# A nanobody against the Rhs protein, edit by edit

The starting design was a nanobody lying across a loop-rich face of the type IV secretion protein Rhs from Enterobacterales, possibly one domain of it. All structures and binding effects here, however plausible, were computed rather than measured.

Target: MQEGTLRLLTSGELRLARELFHDAINYAKVWIHCDSYLPFGLQQPQRVMAPNGEIYFRSYNYCADFSLADIVRQHLFMHEMTHVWQFQKSYNVRLHGLFFL

Starting nanobody: QVQLVESGGGMVQPGGSLRLSCAASGFTFSDYDMSWVRRAPGKGPEWVSTINSYGSYISYADSVKGRFTISRDNAKNTLYLQMNSLKPEDTALYYCATFPGPRGRKDDHWGQGTQVTVSS

Numbering runs sequentially along each chain, without an antibody scheme. In CDR1, Asp33 hydrogen-bonded to target Tyr37 and Asn52. CDR2 covered target Met49 and Pro51 and reached the helical residues Phe87 and Arg94, while CDR3 rested on target Tyr37 through Pro39. The framework lay against target Leu38, Phe40 and Leu42, and its Asp62 formed a salt bridge with target Arg47.

## 1. p.Asn52Ser

Binder Asn52, which touched target Pro51 and hydrogen-bonded to its backbone, became serine. With this edit in place, predicted binding was worse than at the start. No reliable pose emerged, but serine may be too short to make that bond.

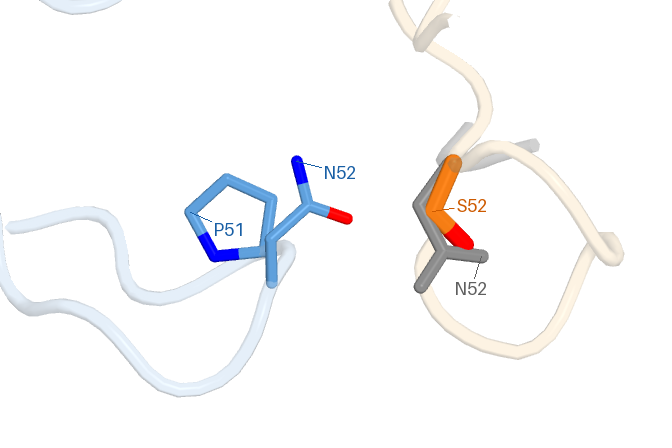
Binder p.Asn52Ser beside target Pro51 and Asn52, with the old side chain gray, the new one orange and target residues blue. Each close-up shows one of several predicted models, with close polar atoms joined by dashes; the text counts only contacts that most of the models share.

## 2. p.Asp33Thr + p.Asn52Ile + p.Asp108Phe

Binder Asp33 had bonded to target Tyr37 and Asn52, binder Asn52 to target Pro51, and binder Asp108 had touched target Pro39. This mutant's computed binding was far weaker than the starting design's. It could not be placed confidently; lost hydrogen bonds are a plausible cause, though no edit was isolated.

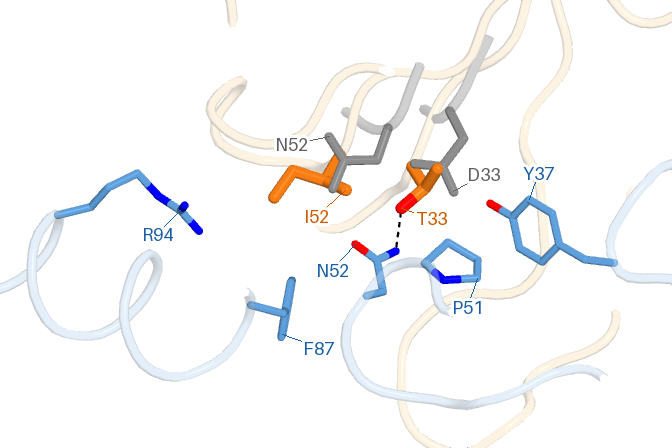
Edits p.Asp33Thr + p.Asn52Ile near target Tyr37, Pro51 and Asn52.

## 3. p.Tyr54Ile

Isoleucine replaced binder Tyr54, which leaned on target Phe87 and Arg94. If tested, this mutant was expected to beat the start, and it became the best design so far. Ile54 kept both partners, added target Ser90 and Tyr91, and hydrogen-bonded through its backbone to Arg94. The pose shifted, bringing binder Val37 and Pro45 onto target Phe40. A compact, branched hydrophobe probably fitted this helical surface better than a long ring.

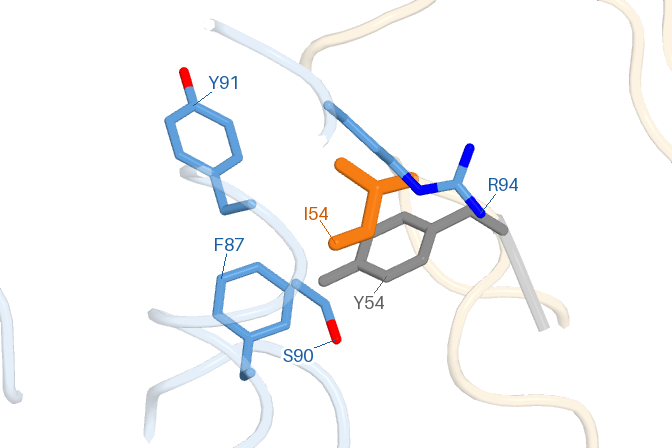
Edit p.Tyr54Ile against target Phe87, Ser90, Tyr91 and Arg94.

## 4. p.Tyr57Ser

Binder Tyr57, lying across target Met49 and Pro51, was shortened to serine. Owing to this edit, the modelled complex weakened relative to the Ile54 design. Ser57 kept only Pro51, suggesting that the ring's breadth was needed to cover both.

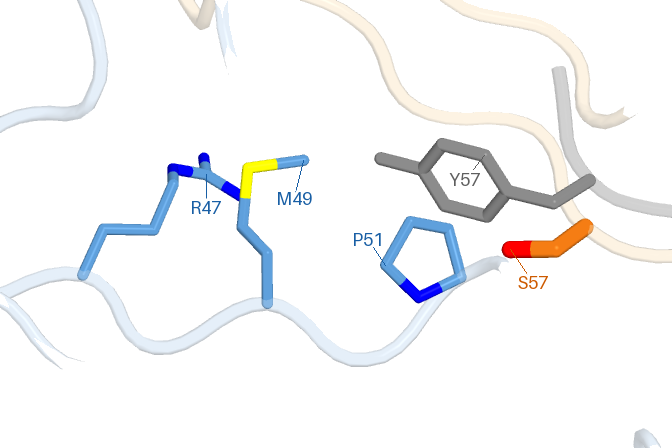
Edit p.Tyr57Ser near target Arg47, Met49 and Pro51.

## 5. p.Tyr57Gly

Glycine removed the same side chain from target Met49 and Pro51 altogether. With it in place, the target was predicted to be engaged less well than by the best design so far. Gly57 merely grazed Pro51, and new packing elsewhere apparently did not compensate.

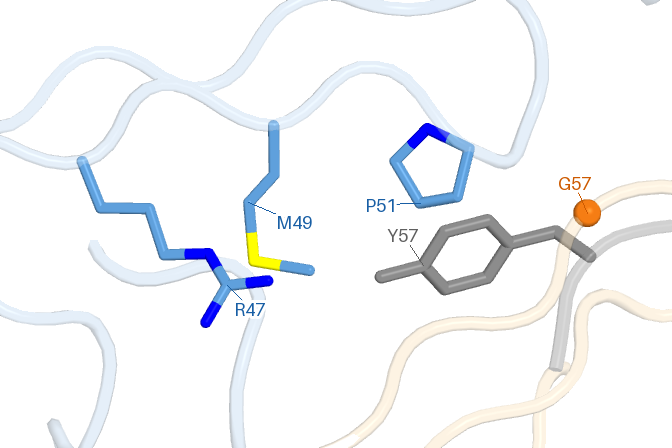
Edit p.Tyr57Gly near target Arg47, Met49 and Pro51.

## 6. p.Asn52Arg

Arginine replaced binder Asn52, the partner of the target Pro51 backbone. Predicted binding was far weaker than for the best design so far. The pose was uncertain, but a long, charged side chain probably cannot reproduce the amide's close hydrogen bond.

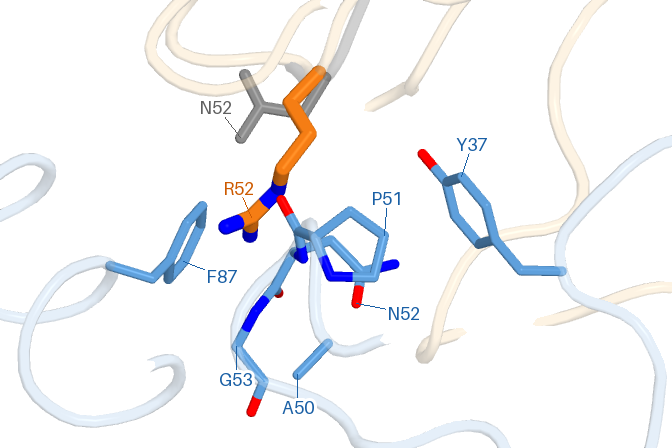
Edit p.Asn52Arg laid onto the earlier design's pose, near target Tyr37, Pro51 and Phe87.

## 7. p.Ile54Thr

Binder Ile54, nestled among target Phe87, Ser90, Tyr91 and Arg94, became threonine. In a test, this mutant would be expected to trail the best design so far. Thr54 touched only Arg94, the backbone hydrogen bond disappeared and the pose shifted. Threonine is also branched, so isoleucine's larger nonpolar surface seems to have mattered.

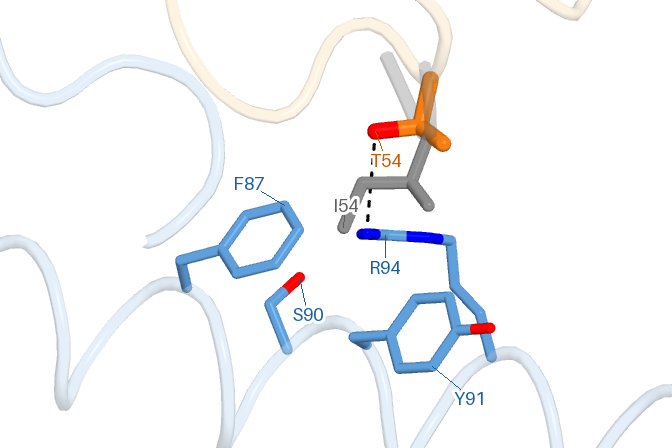
Edit p.Ile54Thr against target Phe87, Ser90, Tyr91 and Arg94.

## 8. p.Phe99Pro

Proline replaced CDR3 Phe99, which rested on target Pro39. The modelled complex held about as well as before, and the edit was not kept. In a shifted pose, Pro99 met target Tyr37, while other contacts came and went. The aromatic ring appeared dispensable.

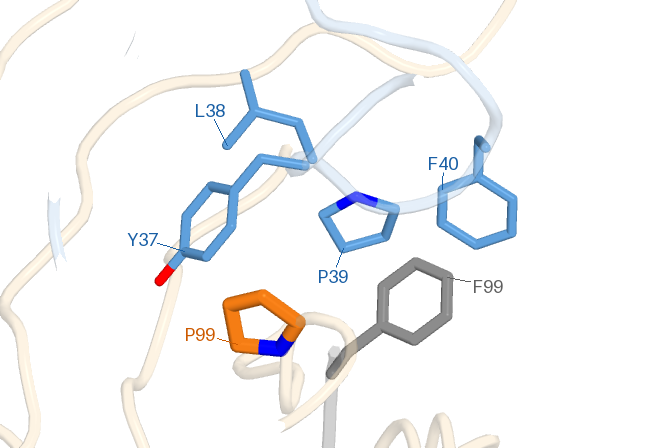
Edit p.Phe99Pro beside target Tyr37 through Phe40.

## 9. p.Gly55Met + p.Ser56Thr + p.Phe99Ile

Binder Gly55 had grazed target Arg94, Ser56 had brushed target Phe87 and Arg94, and Phe99 had covered target Pro39. With these edits in place, predicted binding roughly matched the best design so far, which was retained. Met55 found no lasting partner, Thr56 stayed peripheral, and Ile99 met target Tyr37 as the pose shifted. Contacts seem mostly to have been traded.

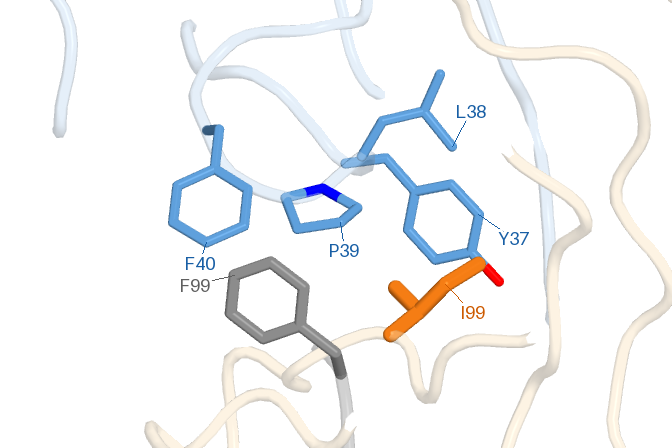
Edit p.Phe99Ile beside target Tyr37 through Phe40.

## 10. p.Asn52Phe

Binder Asn52, bonded to the target Pro51 backbone, became phenylalanine. This mutant's computed binding was much weaker than that of the best design so far. There was no dependable pose to inspect, but the ring adds bulk and cannot donate that hydrogen bond.

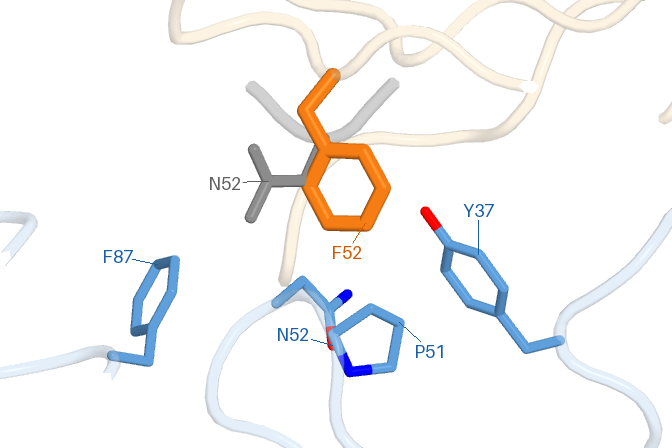
Edit p.Asn52Phe near target Tyr37, Pro51 and Phe87.

## 11. p.Tyr57Met

Methionine replaced binder Tyr57 over target Met49 and Pro51. If tested, it was expected to fall behind the best design so far. Met57 touched target Pro51 and His83 but left Met49, so a flexible hydrophobe apparently could not stand in for the ring.

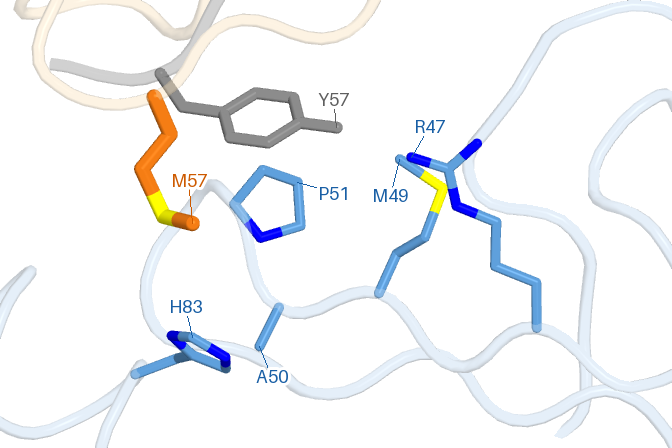
Edit p.Tyr57Met near target Met49, Pro51 and His83.

## 12. p.Thr50Trp + p.Tyr57Val + p.Pro100Ile

Binder Thr50 and Pro100 had pressed against target Tyr37, and binder Tyr57 against target Met49 and Pro51. Owing to these edits, the predicted complex weakened greatly. Its geometry was unresolved; crowding by tryptophan and loss of the Tyr57 ring are both possible causes.

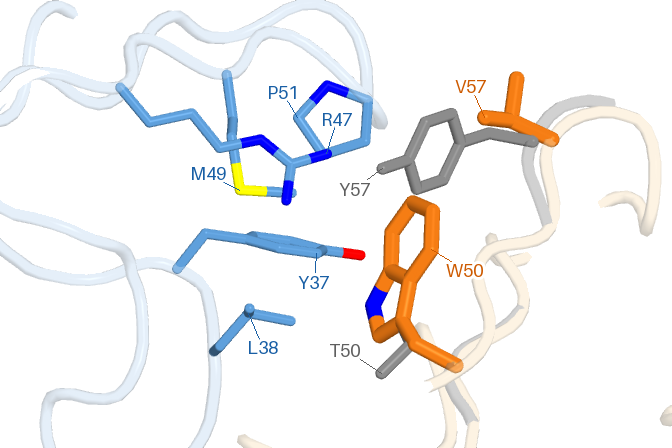
Edits p.Thr50Trp + p.Tyr57Val laid onto the earlier design's pose, near target Tyr37, Met49 and Pro51.

## 13. p.Ser35Tyr + p.Ile54Trp + p.Arg103Tyr

Binder Ser35 had skimmed target Pro39, Ile54 had occupied the helical patch, and Arg103 had lain against target Trp31. With aromatics at all these sites, predicted engagement was worse than for the best design so far. Added bulk may be responsible, but without a trustworthy pose the contacts cannot say.

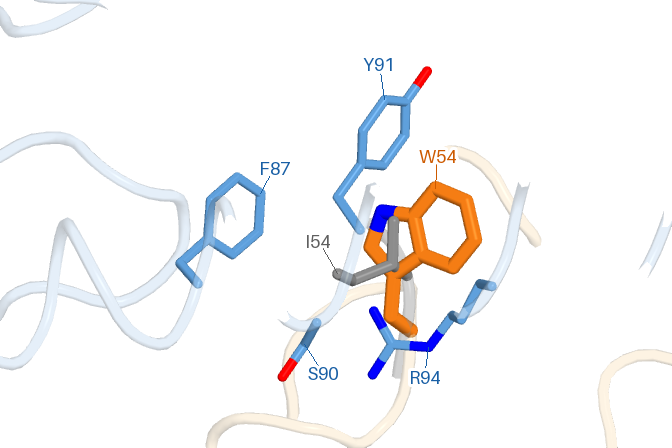
Edit p.Ile54Trp near target Phe87, Ser90, Tyr91 and Arg94.

## 14. p.Ile54Tyr + p.Phe99Pro + p.Arg103Gly

The replaced residues had touched the target's helical patch, Pro39 and Trp31, respectively. Computed binding was weaker than for the best design so far, and the placement was uncertain. Restoring Tyr54 probably contributed, given the earlier comparison, whereas Pro99 alone had been neutral; Gly103 was never isolated.

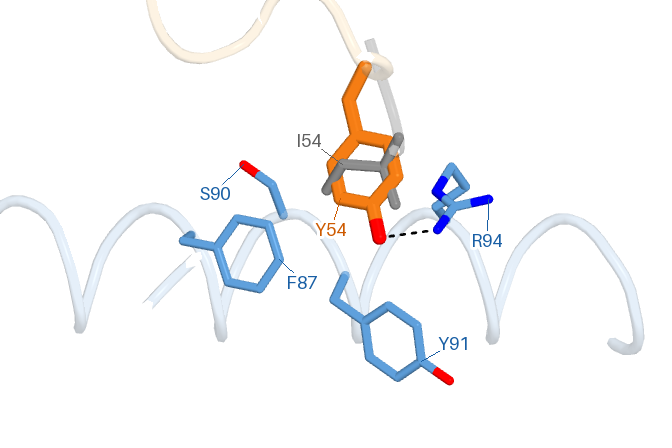
Edit p.Ile54Tyr near target Phe87, Ser90, Tyr91 and Arg94.

## 15. p.Asp33Tyr

Tyrosine replaced binder Asp33, which hydrogen-bonded to target Tyr37 and Asn52. Put to a test, this mutant would be expected to land far behind the best design so far. No pose was convincing; a large ring presumably could not supply the short carboxylate's bonds.

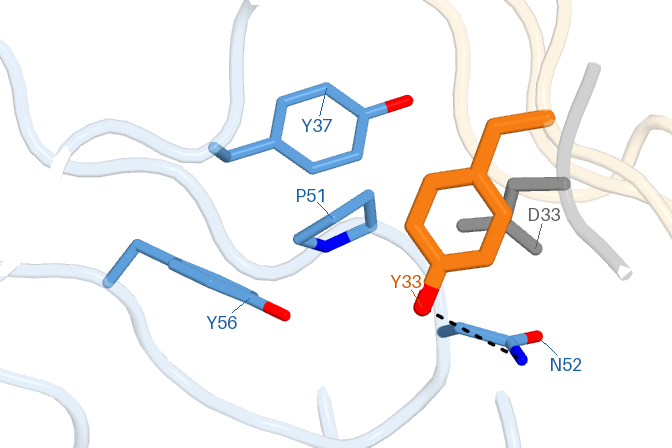
Edit p.Asp33Tyr near target Tyr37, Pro51, Asn52 and Tyr56.

## 16. p.Asn52Tyr

Binder Asn52, with its bond to the target Pro51 backbone, became tyrosine. As a result, the modelled complex weakened sharply and had no well-defined pose. Tyrosine can donate a hydrogen bond, but its hydroxyl probably sits too far out.

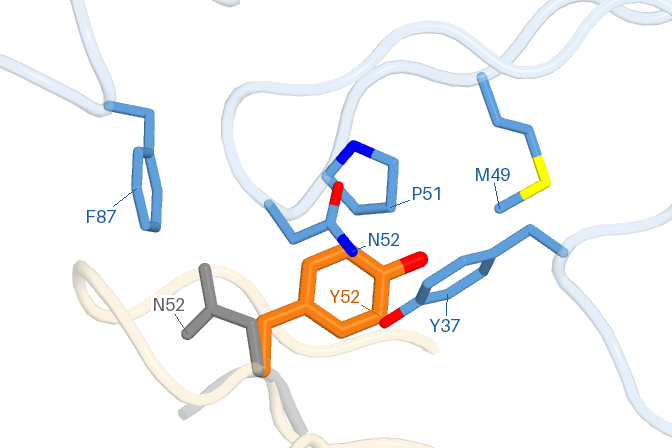
Edit p.Asn52Tyr laid onto the earlier design's pose, near target Tyr37, Met49 and Pro51.

## 17. p.Phe99Ala + p.Pro100Gly + p.Pro102Arg

In CDR3, Phe99 had touched target Pro39, Pro100 had touched target Tyr37, and Pro102 had lacked a steady partner. With these edits in place, the target was predicted to be engaged far better, and all were carried forward alongside Ile54.

The pose shifted. Ala99 met target Tyr37, while the Gly100 backbone hydrogen-bonded to the Tyr37 backbone and to target Asn52. Arg102 lay against target Asn52 and Glu54, and binder Ser59 gained a hydrogen bond to target Arg47. Replacing prolines frees backbone amides and relaxes a loop, which may have let CDR3 settle closer, with arginine complementing the acidic Glu54. No single edit can take the credit.

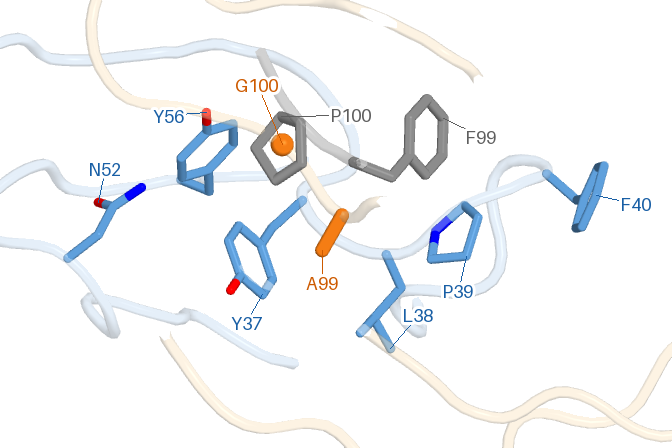
Edits p.Phe99Ala + p.Pro100Gly near target Tyr37, Pro39, Asn52 and Tyr56.

## 18. p.Ala99Gly + p.Gly100Leu + p.Arg102Pro

Binder Ala99, Gly100 and Arg102 had together held target Tyr37, Asn52 and Glu54. This mutant's predicted binding was far weaker than that of the new best design. Gly99 only brushed target Pro39, Leu100 and Pro102 made no stable contact, and binder Gly101 lost its backbone bond to target Tyr56. Bulk and rigidity probably kept the loop from lying close.

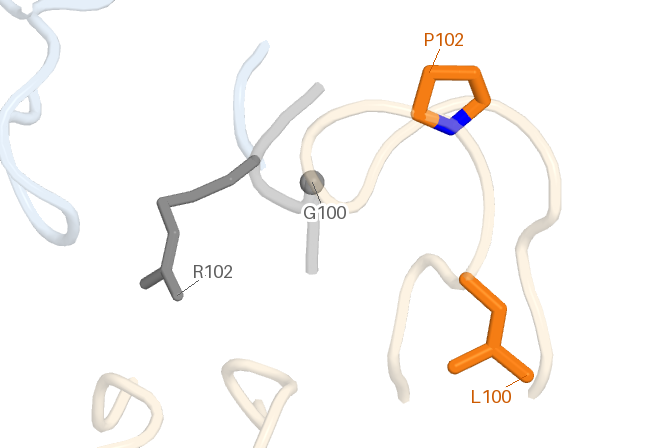
Edits p.Gly100Leu + p.Arg102Pro, with the old binder laid onto the new pose and no target residue near enough to draw.

## 19. p.Ser59Gln

Glutamine replaced binder Ser59, which hydrogen-bonded to target Arg47. If tested, this mutant was expected to come out far behind the best design so far. Yet Gln59 kept that bond and added packing against target Met49, so the contacts do not explain the result.

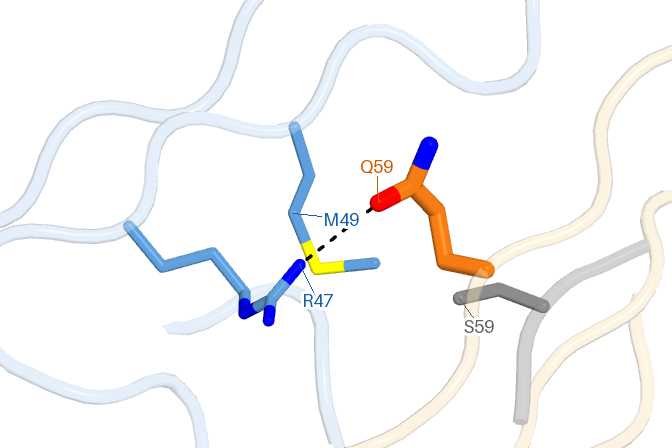
Edit p.Ser59Gln beside target Arg47 and Met49.

## What this target wants

The best design overall was mutant 17, carrying p.Tyr54Ile + p.Phe99Ala + p.Pro100Gly + p.Pro102Arg. It was predicted to bind far better than the start, with moderate confidence in its interface.

Final nanobody: QVQLVESGGGMVQPGGSLRLSCAASGFTFSDYDMSWVRRAPGKGPEWVSTINSIGSYISYADSVKGRFTISRDNAKNTLYLQMNSLKPEDTALYYCATAGGRRGRKDDHWGQGTQVTVSS

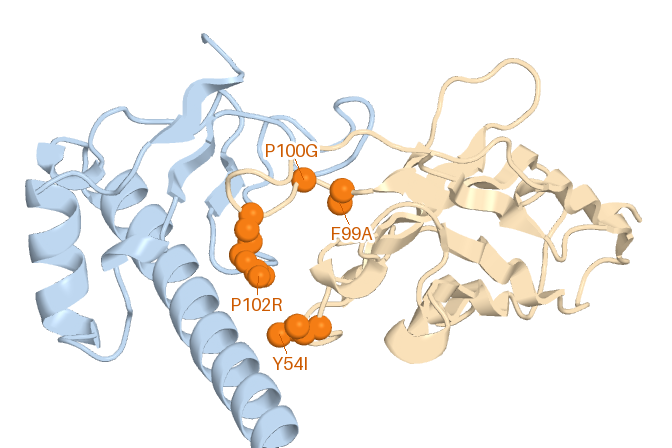
The final complex, with the target pale blue, the binder pale orange and side chains that differ from the start as orange spheres.

The predictions favored short polar side chains at the centre: binder Asp33 for target Tyr37 and Asn52, and binder Asn52 for the target Pro51 backbone. Beside these, they preferred a compact hydrophobe, Ile54, on the target's helical patch, and an aromatic, Tyr57, across target Met49 and Pro51. In CDR3 they favored small residues at 99 and 100 together with Arg102, a combination that let the backbone hydrogen-bond to the target. Framework Val37, Pro45, Trp47 and Trp110 covered target Leu38, Phe40 and Leu42, though they were never varied.

The predictions argued against replacing binder Asn52, putting a ring at 33, using tyrosine or threonine at 54, removing the ring at 57, lengthening Ser59 to glutamine, or making CDR3 positions 100 and 102 bulky and rigid, respectively.